User: The target is C39 family peptidase, from Patescibacteria group, and the binder is a 64-residue minibinder.
Target sequence: MAIDLNPFRQSSGLCGPASLKILLDHYGRSFTEDELVAMCDATAERGTDHADMLKAVENIGGTPEAKDGATVDDLREAIRHGLPVVVGWYSTYSEPGDHFSVVYDIDEDTISLMDPERDEGSVTMPIEEFKKAWYDFDGPEDVRVDRWMMTVPAFATTNL
Starting binder, the first incumbent: MPERREMTLEEALEWAEERGFERLARRVDRLMRELGSREVVLEVEDDRLVGYRDANGRGPVRAR

Predicted structure:
């Protein structure tokens, strides 16, 4: 069953913070885009590093889980458990480029992402199309990362 | 049919500007500034950047 996400339209170059906002709003943890940009150390020129997204979630008490080399079955499992999934992928649904979006539904043949770069708010595509686009470039040397995903299964309490 | 090509940074900048790919153009300009005299080629398939490498060997892409 599809996860009910609220769309958010990004400022130019800020798909990382915007995707994080979509995810955090789902958990009732609302921040402005500007707050998330600061928390992620993001810039429009360089975007957002994968590690900085994890750090931002950790700093607000979340327990993020991320992996590269993920599979479609990993996405299905996350969605089945009600976990929205931030993915890094190379989008051509507007200007071509590496991008972040939030997976909220997946069925036998299609995947649906809440996409902060689109005025329509989301995109649905064949899974086989997404698999070919599921890569991005991360860090200061633009290292290629295949099939990166992040979820936030829990917000941990402070340990004593 | 997808066709994979290699481009130097200078070729990629011109290609991106001709197609109106502003994000790619900014990325290439940044790489030219940050890599200095390193020779880097971009691997492109259709309208997608799919990788890059050092022209003298394997690029900065790490195995995962």
């Amino acid at each position: 069953m599809a996860i009910d996400l609220n769309p958010f339209r990004q400022s130019s170059g800020l798909c990382g913070p915007a995707s994080l906002k979509i995810l955090l709003d789902h958990y009732g943890r609302s921040f402005t885009e500007d707050e998330l940009v600061a928390m992620c150390d993001a810039t429009a020129e360089r975007g957002t590093d994968h590690a900085d997204m994890l750090k931002a979630v950790e700093n607000i008490g979340g327990t993020p889980e991320a992996k590269d080399g993920a599979t479609v079955d990993d996405l299905r499992e996350a969605i089945r458990h009600g976990l929205p999934v931030v993915v890094g992928w190379y989008s051509t649904y507007s200007e071509p480029g590496d991008h972040f979006s939030v997976v909220y539904d997946i069925d036998e043949d299609t995947i649906s992402l809440m996409d902060p770069e689109r005025d329509e708010g989301s995109v649905t595509m064949p899974i086989e199309e997404f698999k070919k686009a599921w890569y991005d470039f991360d860090g200061p040397e633009d290292v290629r990362v295949d099939r990166w995903m992040m979820t936030v299964p829990a917000f941990a309490t402070t340990n004593l | 049919m997808p066709e994979r090509r290699e481009m130097t940074l200078e070729e990629a900048l011109e290609w991106a500007e001709e197609r109106g790919f502003e994000r790619l153009a900014r990325r290439v300009d940044r790489l030219m500034r940050e890599l200095g005299s390193r020779e880097v080629v971009l691997e492109v398939e259709d309208d997608r950047l799919v990788g890059y490498r050092d022209a003298n060997g394997r690029g900065p892409v790490r195995a995962r």
Every structure and every outcome we discuss is computed, not measured in a laboratory. Step 1 is the mutation D47E, which keeps the negative charge and lengthens the side chain. What happens?

Reply: D47E leaves the predicted ranking about where it was, so the starting design remains the incumbent. Binder residue 47 sits in a loop, where D47 only grazes the target's Y90 and P96. E47 makes the same light contacts. With the charge unchanged and so little contact to alter, a neutral result is unsurprising.

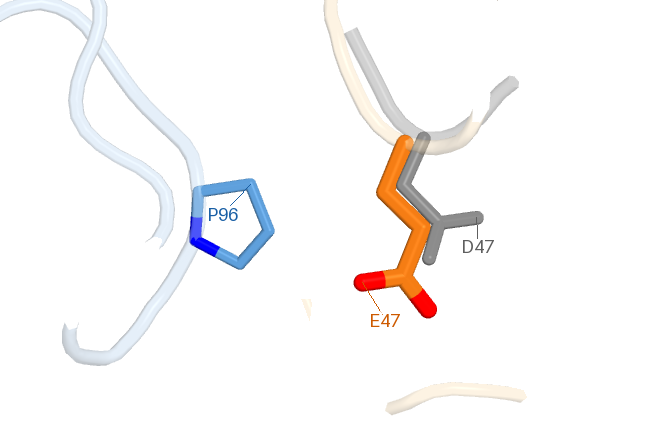
D47E in close-up, with the old side chain in gray, the new one in orange and the target's P96 in blue. Throughout, dashed lines are the polar contacts of just the one model drawn; the text follows the consensus of the predictions, so the two can differ.

User: Step 2 combines R23Y + L31Q + P60V. The first swaps a positive charge for an aromatic ring, the second makes a greasy side chain polar, and the third replaces a loop proline. How does the trio do?

Reply: It ranks worse than the incumbent, and the model cannot settle on a trustworthy placement for it. In the incumbent, R23 on helix 2 is the busiest of the three. Its side chain hydrogen-bonds to the backbone of the target's E95 and forms a salt bridge with the target's E117, while its own backbone also bonds to E95. L31 and P60 have only slight contact, with the target's D142 and E141. Tyrosine cannot supply arginine's positive charge, which probably hurts beside two glutamates, but the three mutations are not separated here.

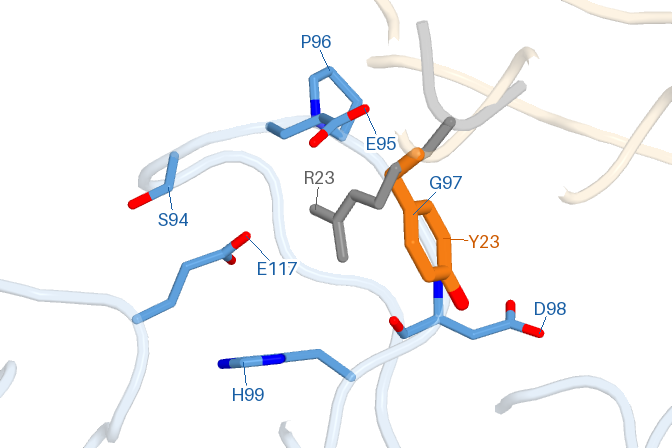
R23Y in close-up, with the target's S94, E95, P96, G97, D98, H99 and E117.

User: Step 3 is E34P, on the same helix. What does proline do there?

Reply: E34P is predicted to bind more weakly, again without a reliable pose, and the incumbent stays. E34 lies on helix 2 and has only a glancing contact with the target's P140, so little direct contact was at stake. The likelier cause is within the binder: proline tends to disrupt helices, and this helix carries much of the interface.

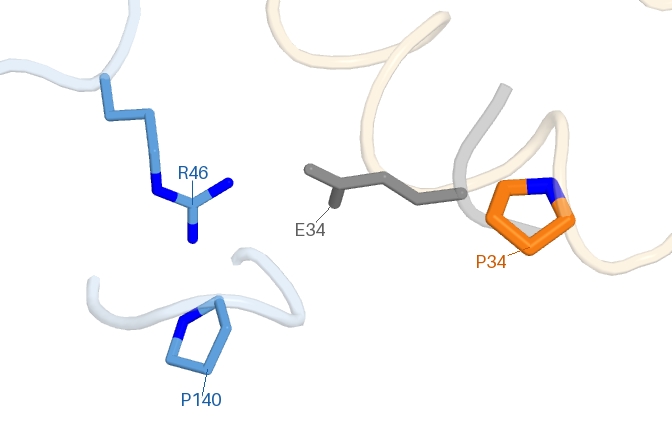
E34P laid onto the earlier design's pose, with the target's R46 and P140.

User: Step 4 returns to position 31 with a single mutation, L31H. Does a polar ring suit it?

Reply: Predicted affinity decreases, and the incumbent is kept. L31, on helix 2, makes only a light contact with the target's D142, and the histidine variant yields no dependable pose. Contacts this slight don't explain the drop. Losing a hydrophobic side chain may matter, and L31Q in step 2 replaced the same leucine in a set that also ranked worse.

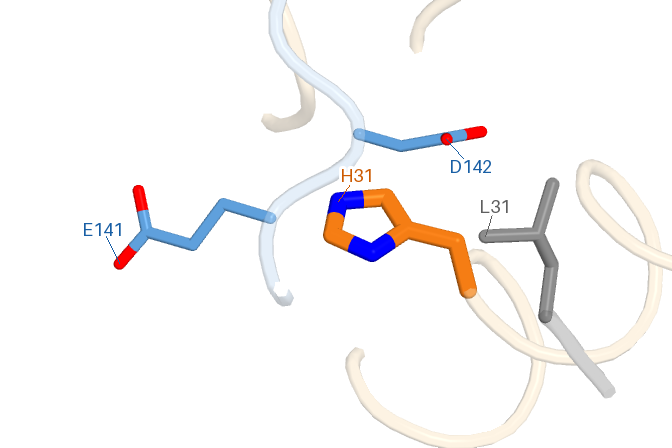
L31H in close-up, with the target's E141 and D142.

User: Step 5 is F21L, which stays hydrophobic but gives up the aromatic ring. Is that enough?

Reply: Not by the prediction: F21L ranks worse than the incumbent. F21 sits in the loop just before helix 2 and rests against the target's P96. With leucine, the model no longer finds a pose it trusts. One reading is that the proline favors the broad face of an aromatic ring, which leucine lacks.

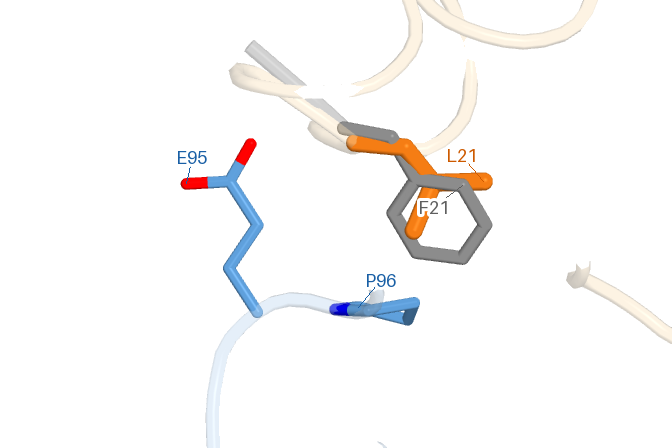
F21L laid onto the earlier design's pose, with the target's E95 and P96.

User: Step 6 is R23S + R27Y, which removes two positive charges from helix 2. What is the result?

Reply: The pair is predicted to bind more weakly, and the incumbent survives. R23 pairs with the target's E117 and also holds E95, while R27 forms salt bridges with the target's D98 and D142. Neither serine nor tyrosine carries a positive charge to replace those links, and the variant has no confident placement. Loss of charge against an acidic surface is a reasonable inference, though the two mutations cannot be weighed separately.

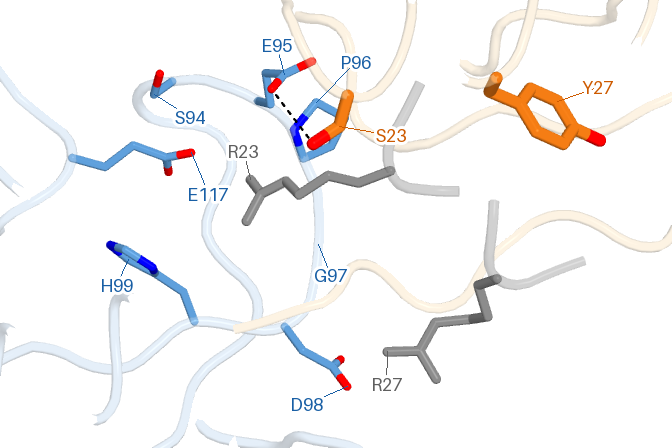
R23S + R27Y in close-up, with the target's S94, E95, P96, G97, D98, H99 and E117.

User: Step 7 goes back to the loop with F21N, a small polar side chain in place of phenylalanine. How does it rank?

Reply: F21N ranks worse, so phenylalanine stays in the incumbent. The residue it replaces lies against the target's P96, and asparagine offers that proline neither a ring nor a greasy surface. As with F21L, the pose becomes unreliable. Two single mutations at this position now point the same way.

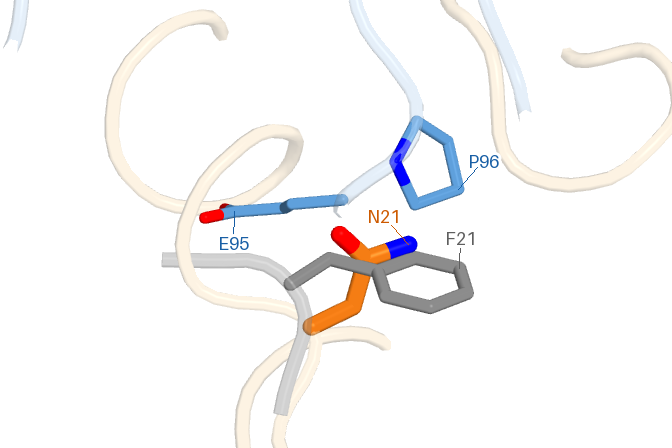
F21N laid onto the earlier design's pose, with the target's E95 and P96.

User: Step 8 is R23K, which keeps the positive charge but changes the group that carries it. Does the position accept that?

Reply: Yes, R23K ranks better and becomes the new incumbent. K23 keeps the salt bridge with the target's E117, the contact with E95 and the backbone hydrogen bond to E95. What disappears is the side chain's hydrogen bond to the E95 backbone. Elsewhere, the binder's R30 now touches the target's R46. Retained charge can explain why lysine is tolerated, but the contacts don't show why it beats arginine.

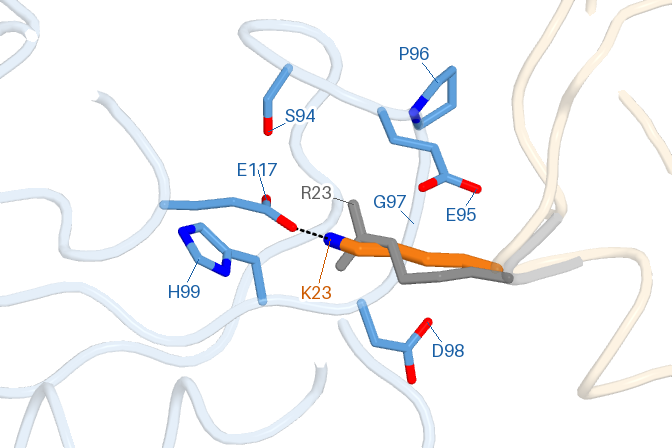
R23K in close-up, with the target's S94, E95, P96, G97, D98, H99 and E117.

User: Step 9 takes the K23 incumbent and adds R62S, near the binder's C-terminus. What does losing that arginine do?

Reply: Very little: the ranking is about the same, and the incumbent keeps R62. This loop residue lies against the target's E141. S62 is much smaller and only brushes E141 and V143. The prediction seems able to spare that particular contact, at least in this version of the design.

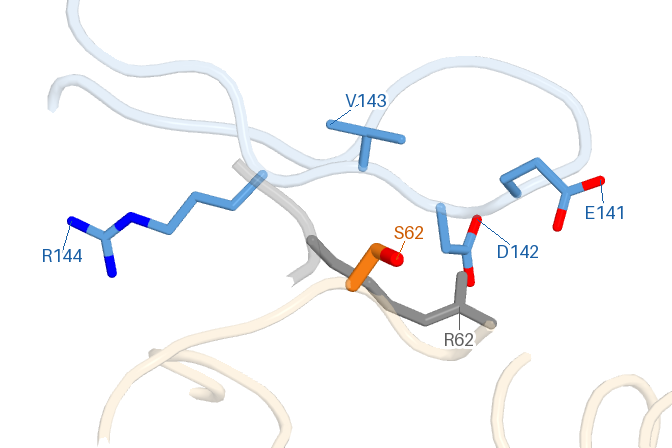
R62S in close-up, with the target's E141, D142, V143 and R144.

User: Step 10 is E34M + L49F. One replaces a charge on helix 2 with a hydrophobic side chain, and the other puts an aromatic ring on strand 3. Together?

Reply: Predicted affinity increases, and the pair enters the incumbent. M34 gives up E34's salt bridge with the target's R46 and lies against the target's E141 instead. F49 keeps every contact L49 had: backbone hydrogen bonds to Y90 and Y135, and packing on Y90 and F137. Some contacts go, including the salt bridge between the binder's R33 and the target's E45. A larger aromatic surface facing Y90 and F137 may outweigh that, but the gain belongs to the pair.

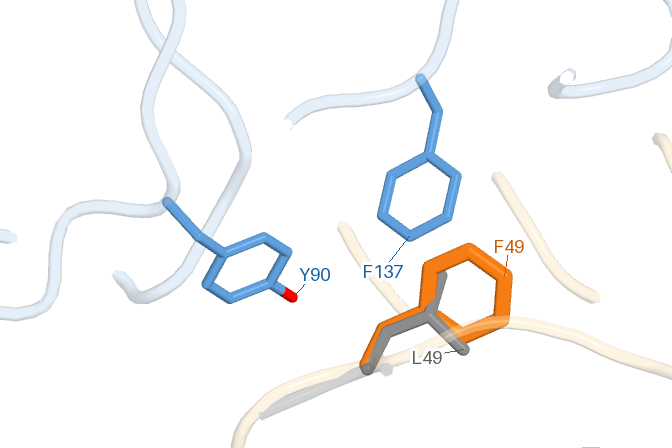
L49F in close-up, with the target's Y90 and F137.

User: Step 11 is F21H + F49V, so both mutations replace a phenylalanine. Can the incumbent do without them?

Reply: The double mutant ranks worse, and the incumbent holds. H21 still touches the target's P96, and V49 still reaches Y90 and F137 with its backbone bonds intact, so the contacts look much the same. Smaller or more polar side chains probably fill these hydrophobic spots less well. There are knock-on changes too: M34 leaves the target's E141, and Y52 loses its side chain's hydrogen bond to the E141 backbone. Which mutation costs more is unknown.

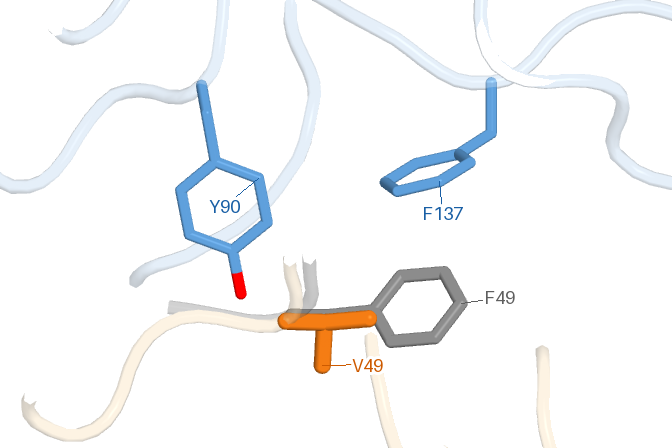
F49V in close-up, with the target's Y90 and F137.

User: Step 12 is R27W + F49Y + Y52Q, which touches helix 2 once and strand 3 twice. How does that fare?

Reply: It ranks far worse, a large drop, and no believable pose remains. In the incumbent, R27 bridges to the target's D98 and D142, F49 packs on Y90 and F137, and Y52 hydrogen-bonds through its side chain to the backbone of E141. Tryptophan has no charge to offer the two aspartates, which is a plausible part of the damage. The mutations were made together, so F49Y and Y52Q can be neither blamed nor cleared.

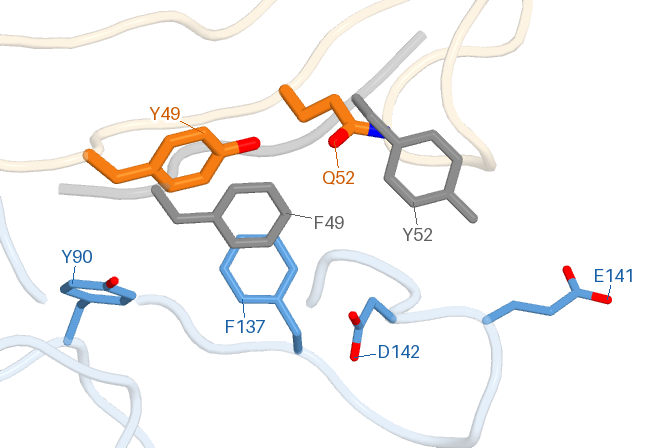
F49Y + Y52Q laid onto the earlier design's pose, with the target's Y90, F137, E141 and D142.

User: Step 13 is F21V + G51D. Valine is a small hydrophobic side chain in the loop, and aspartate adds a negative charge to strand 3. Any better?

Reply: No, the pair is predicted to bind more weakly, and the incumbent is unchanged. V21 still meets the target's P96, and D51 gains contact with the target's R144, where G51 had only skimmed F137. K23 and R62 pick up contacts as well, while R27 loses its packing on D142. On contacts alone this looks like a fair trade, so they don't explain the result. Valine's smaller surface against P96 is one possible factor.

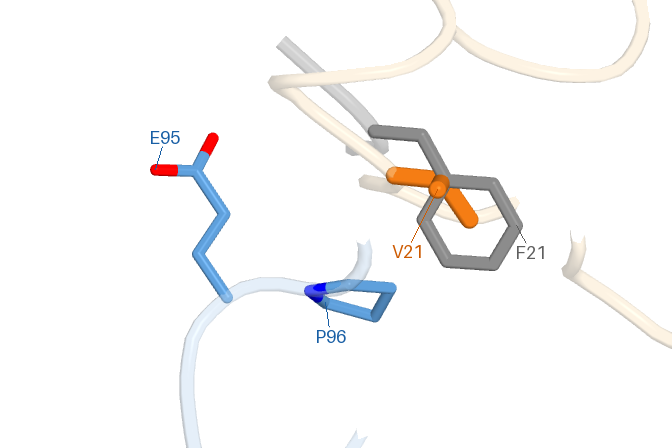
F21V in close-up, with the target's E95 and P96.

User: Step 14 is V50L, a slightly larger hydrophobic side chain on strand 3. Does the extra size count?

Reply: V50L ranks better and joins the incumbent. Residue 50 bonds to the target's R144 through its backbone, and that bond is the same with either side chain. The one listed gain is elsewhere, where the binder's D47 now packs on the target's P96. Leucine's extra hydrophobic bulk may help, but the contacts give little direct support for that.

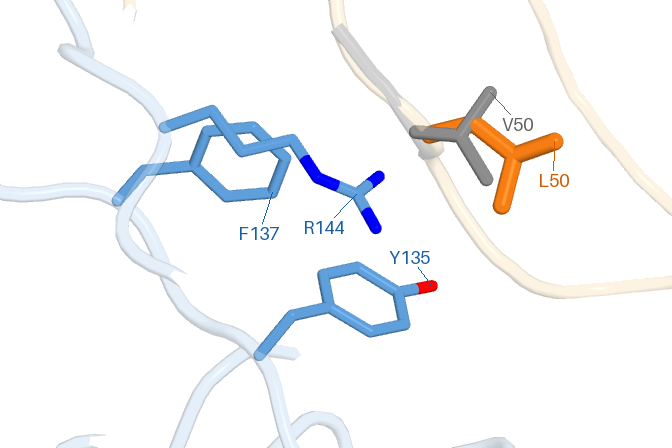
V50L in close-up, with the target's Y135, F137 and R144.

User: Step 15 is E22W + R27K + A63T. It trades a negative charge for a large aromatic, one positive charge for another, and a small loop residue for threonine. What does the model say?

Reply: The trio ranks far better, a large gain, and becomes the incumbent. E22, on helix 2, had its negative charge close to the target's E95. W22 keeps the backbone hydrogen bond to E95 and now packs on it. K27 retains the salt bridges with D98 and D142, though not the packing on F137, and T63 packs on the target's R144. Also, K23's side chain now bonds to the E95 backbone, and R38 forms a salt bridge with E141. Relief of the repulsion at E95 is an attractive explanation, but no variant isolates E22W from its partners.

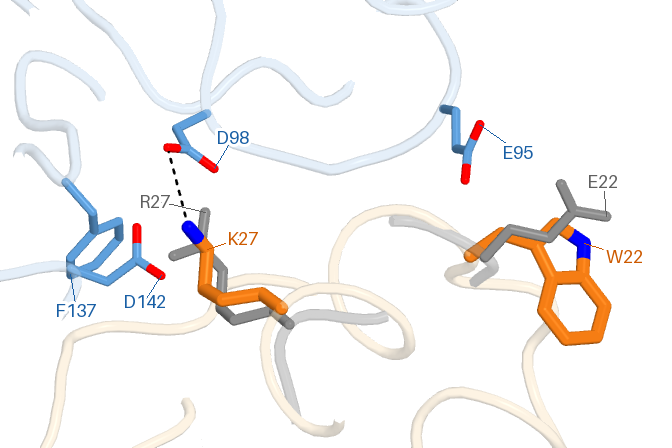
E22W + R27K in close-up, with the target's E95, D98, F137 and D142.

User: Step 16 is R38E + L42A, a charge reversal in a loop and a trimmed side chain on strand 2. Does the incumbent absorb it?

Reply: It does not; the double mutant ranks worse. R38 had a salt bridge with the target's E141, whereas E38 has no lasting contact, as expected when a negative charge replaces a positive one near a glutamate. L42 touches nothing on the target before or after. Losses also appear at the binder's end: R62 drops its salt bridge with E141, and R64 drops its links to H50 and D68. M34 and P60 gain contacts, evidently without compensating. L42A's share is unclear.

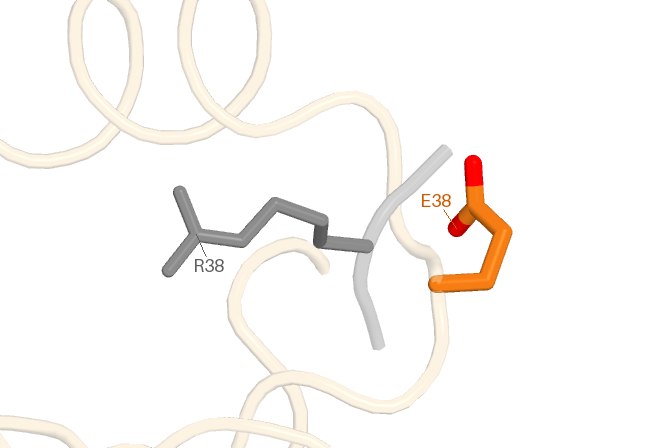
R38E, with the old binder laid onto the new pose and no target residue close enough to be drawn.

User: Which design is the overall best, then, and what does it carry?

Reply: It is the incumbent from step 15, predicted to bind far more tightly than the start. It carries E22W + R23K + R27K + E34M + L49F + V50L + A63T, and its modelled interface is confident.
Final binder: MPERREMTLEEALEWAEERGFWKLARKVDRLMRMLGSREVVLEVEDDRFLGYRDANGRGPVRTR

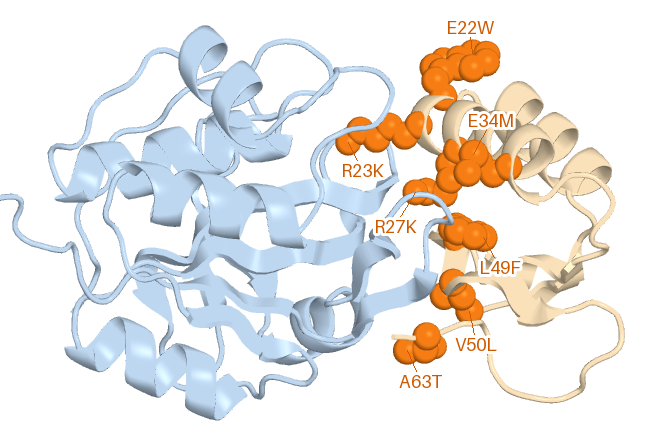
The whole final complex, with the target in pale blue, the binder in pale orange and the side chains that differ from the start as orange spheres.

User: What does this target want from a binder?

Reply: The predictions favor positive charge facing its acidic residues. On helix 2, position 23 wants lysine near E95 and E117; tyrosine and serine appear only in sets that rank worse. Position 27 does well with arginine or lysine between D98 and D142, and both sets that remove its charge lose ground. R30 pairs with D142, R38 with E141, and R64 with D68 and D138, though R30 and R64 were never varied. R62 also pairs with E141 in the final model, yet serine there was neutral in an earlier incumbent.

Between the charges, it favors hydrophobic side chains. Position 21 wants phenylalanine against P96, since leucine and asparagine each rank worse alone, and histidine and valine do so in pairs. Position 49 appears to want phenylalanine against Y90 and F137, although every test of it came with other mutations. Leucine is favored at 50 on its own evidence, and at 31 over histidine. Tryptophan at 22 and methionine at 34 arrive in successful sets, so their individual worth is unproven.

What to avoid is proline at 34 within helix 2, and probably negative charge facing E95 or E141. Keeping a contact is no guarantee either: several variants hold on to theirs and still rank worse.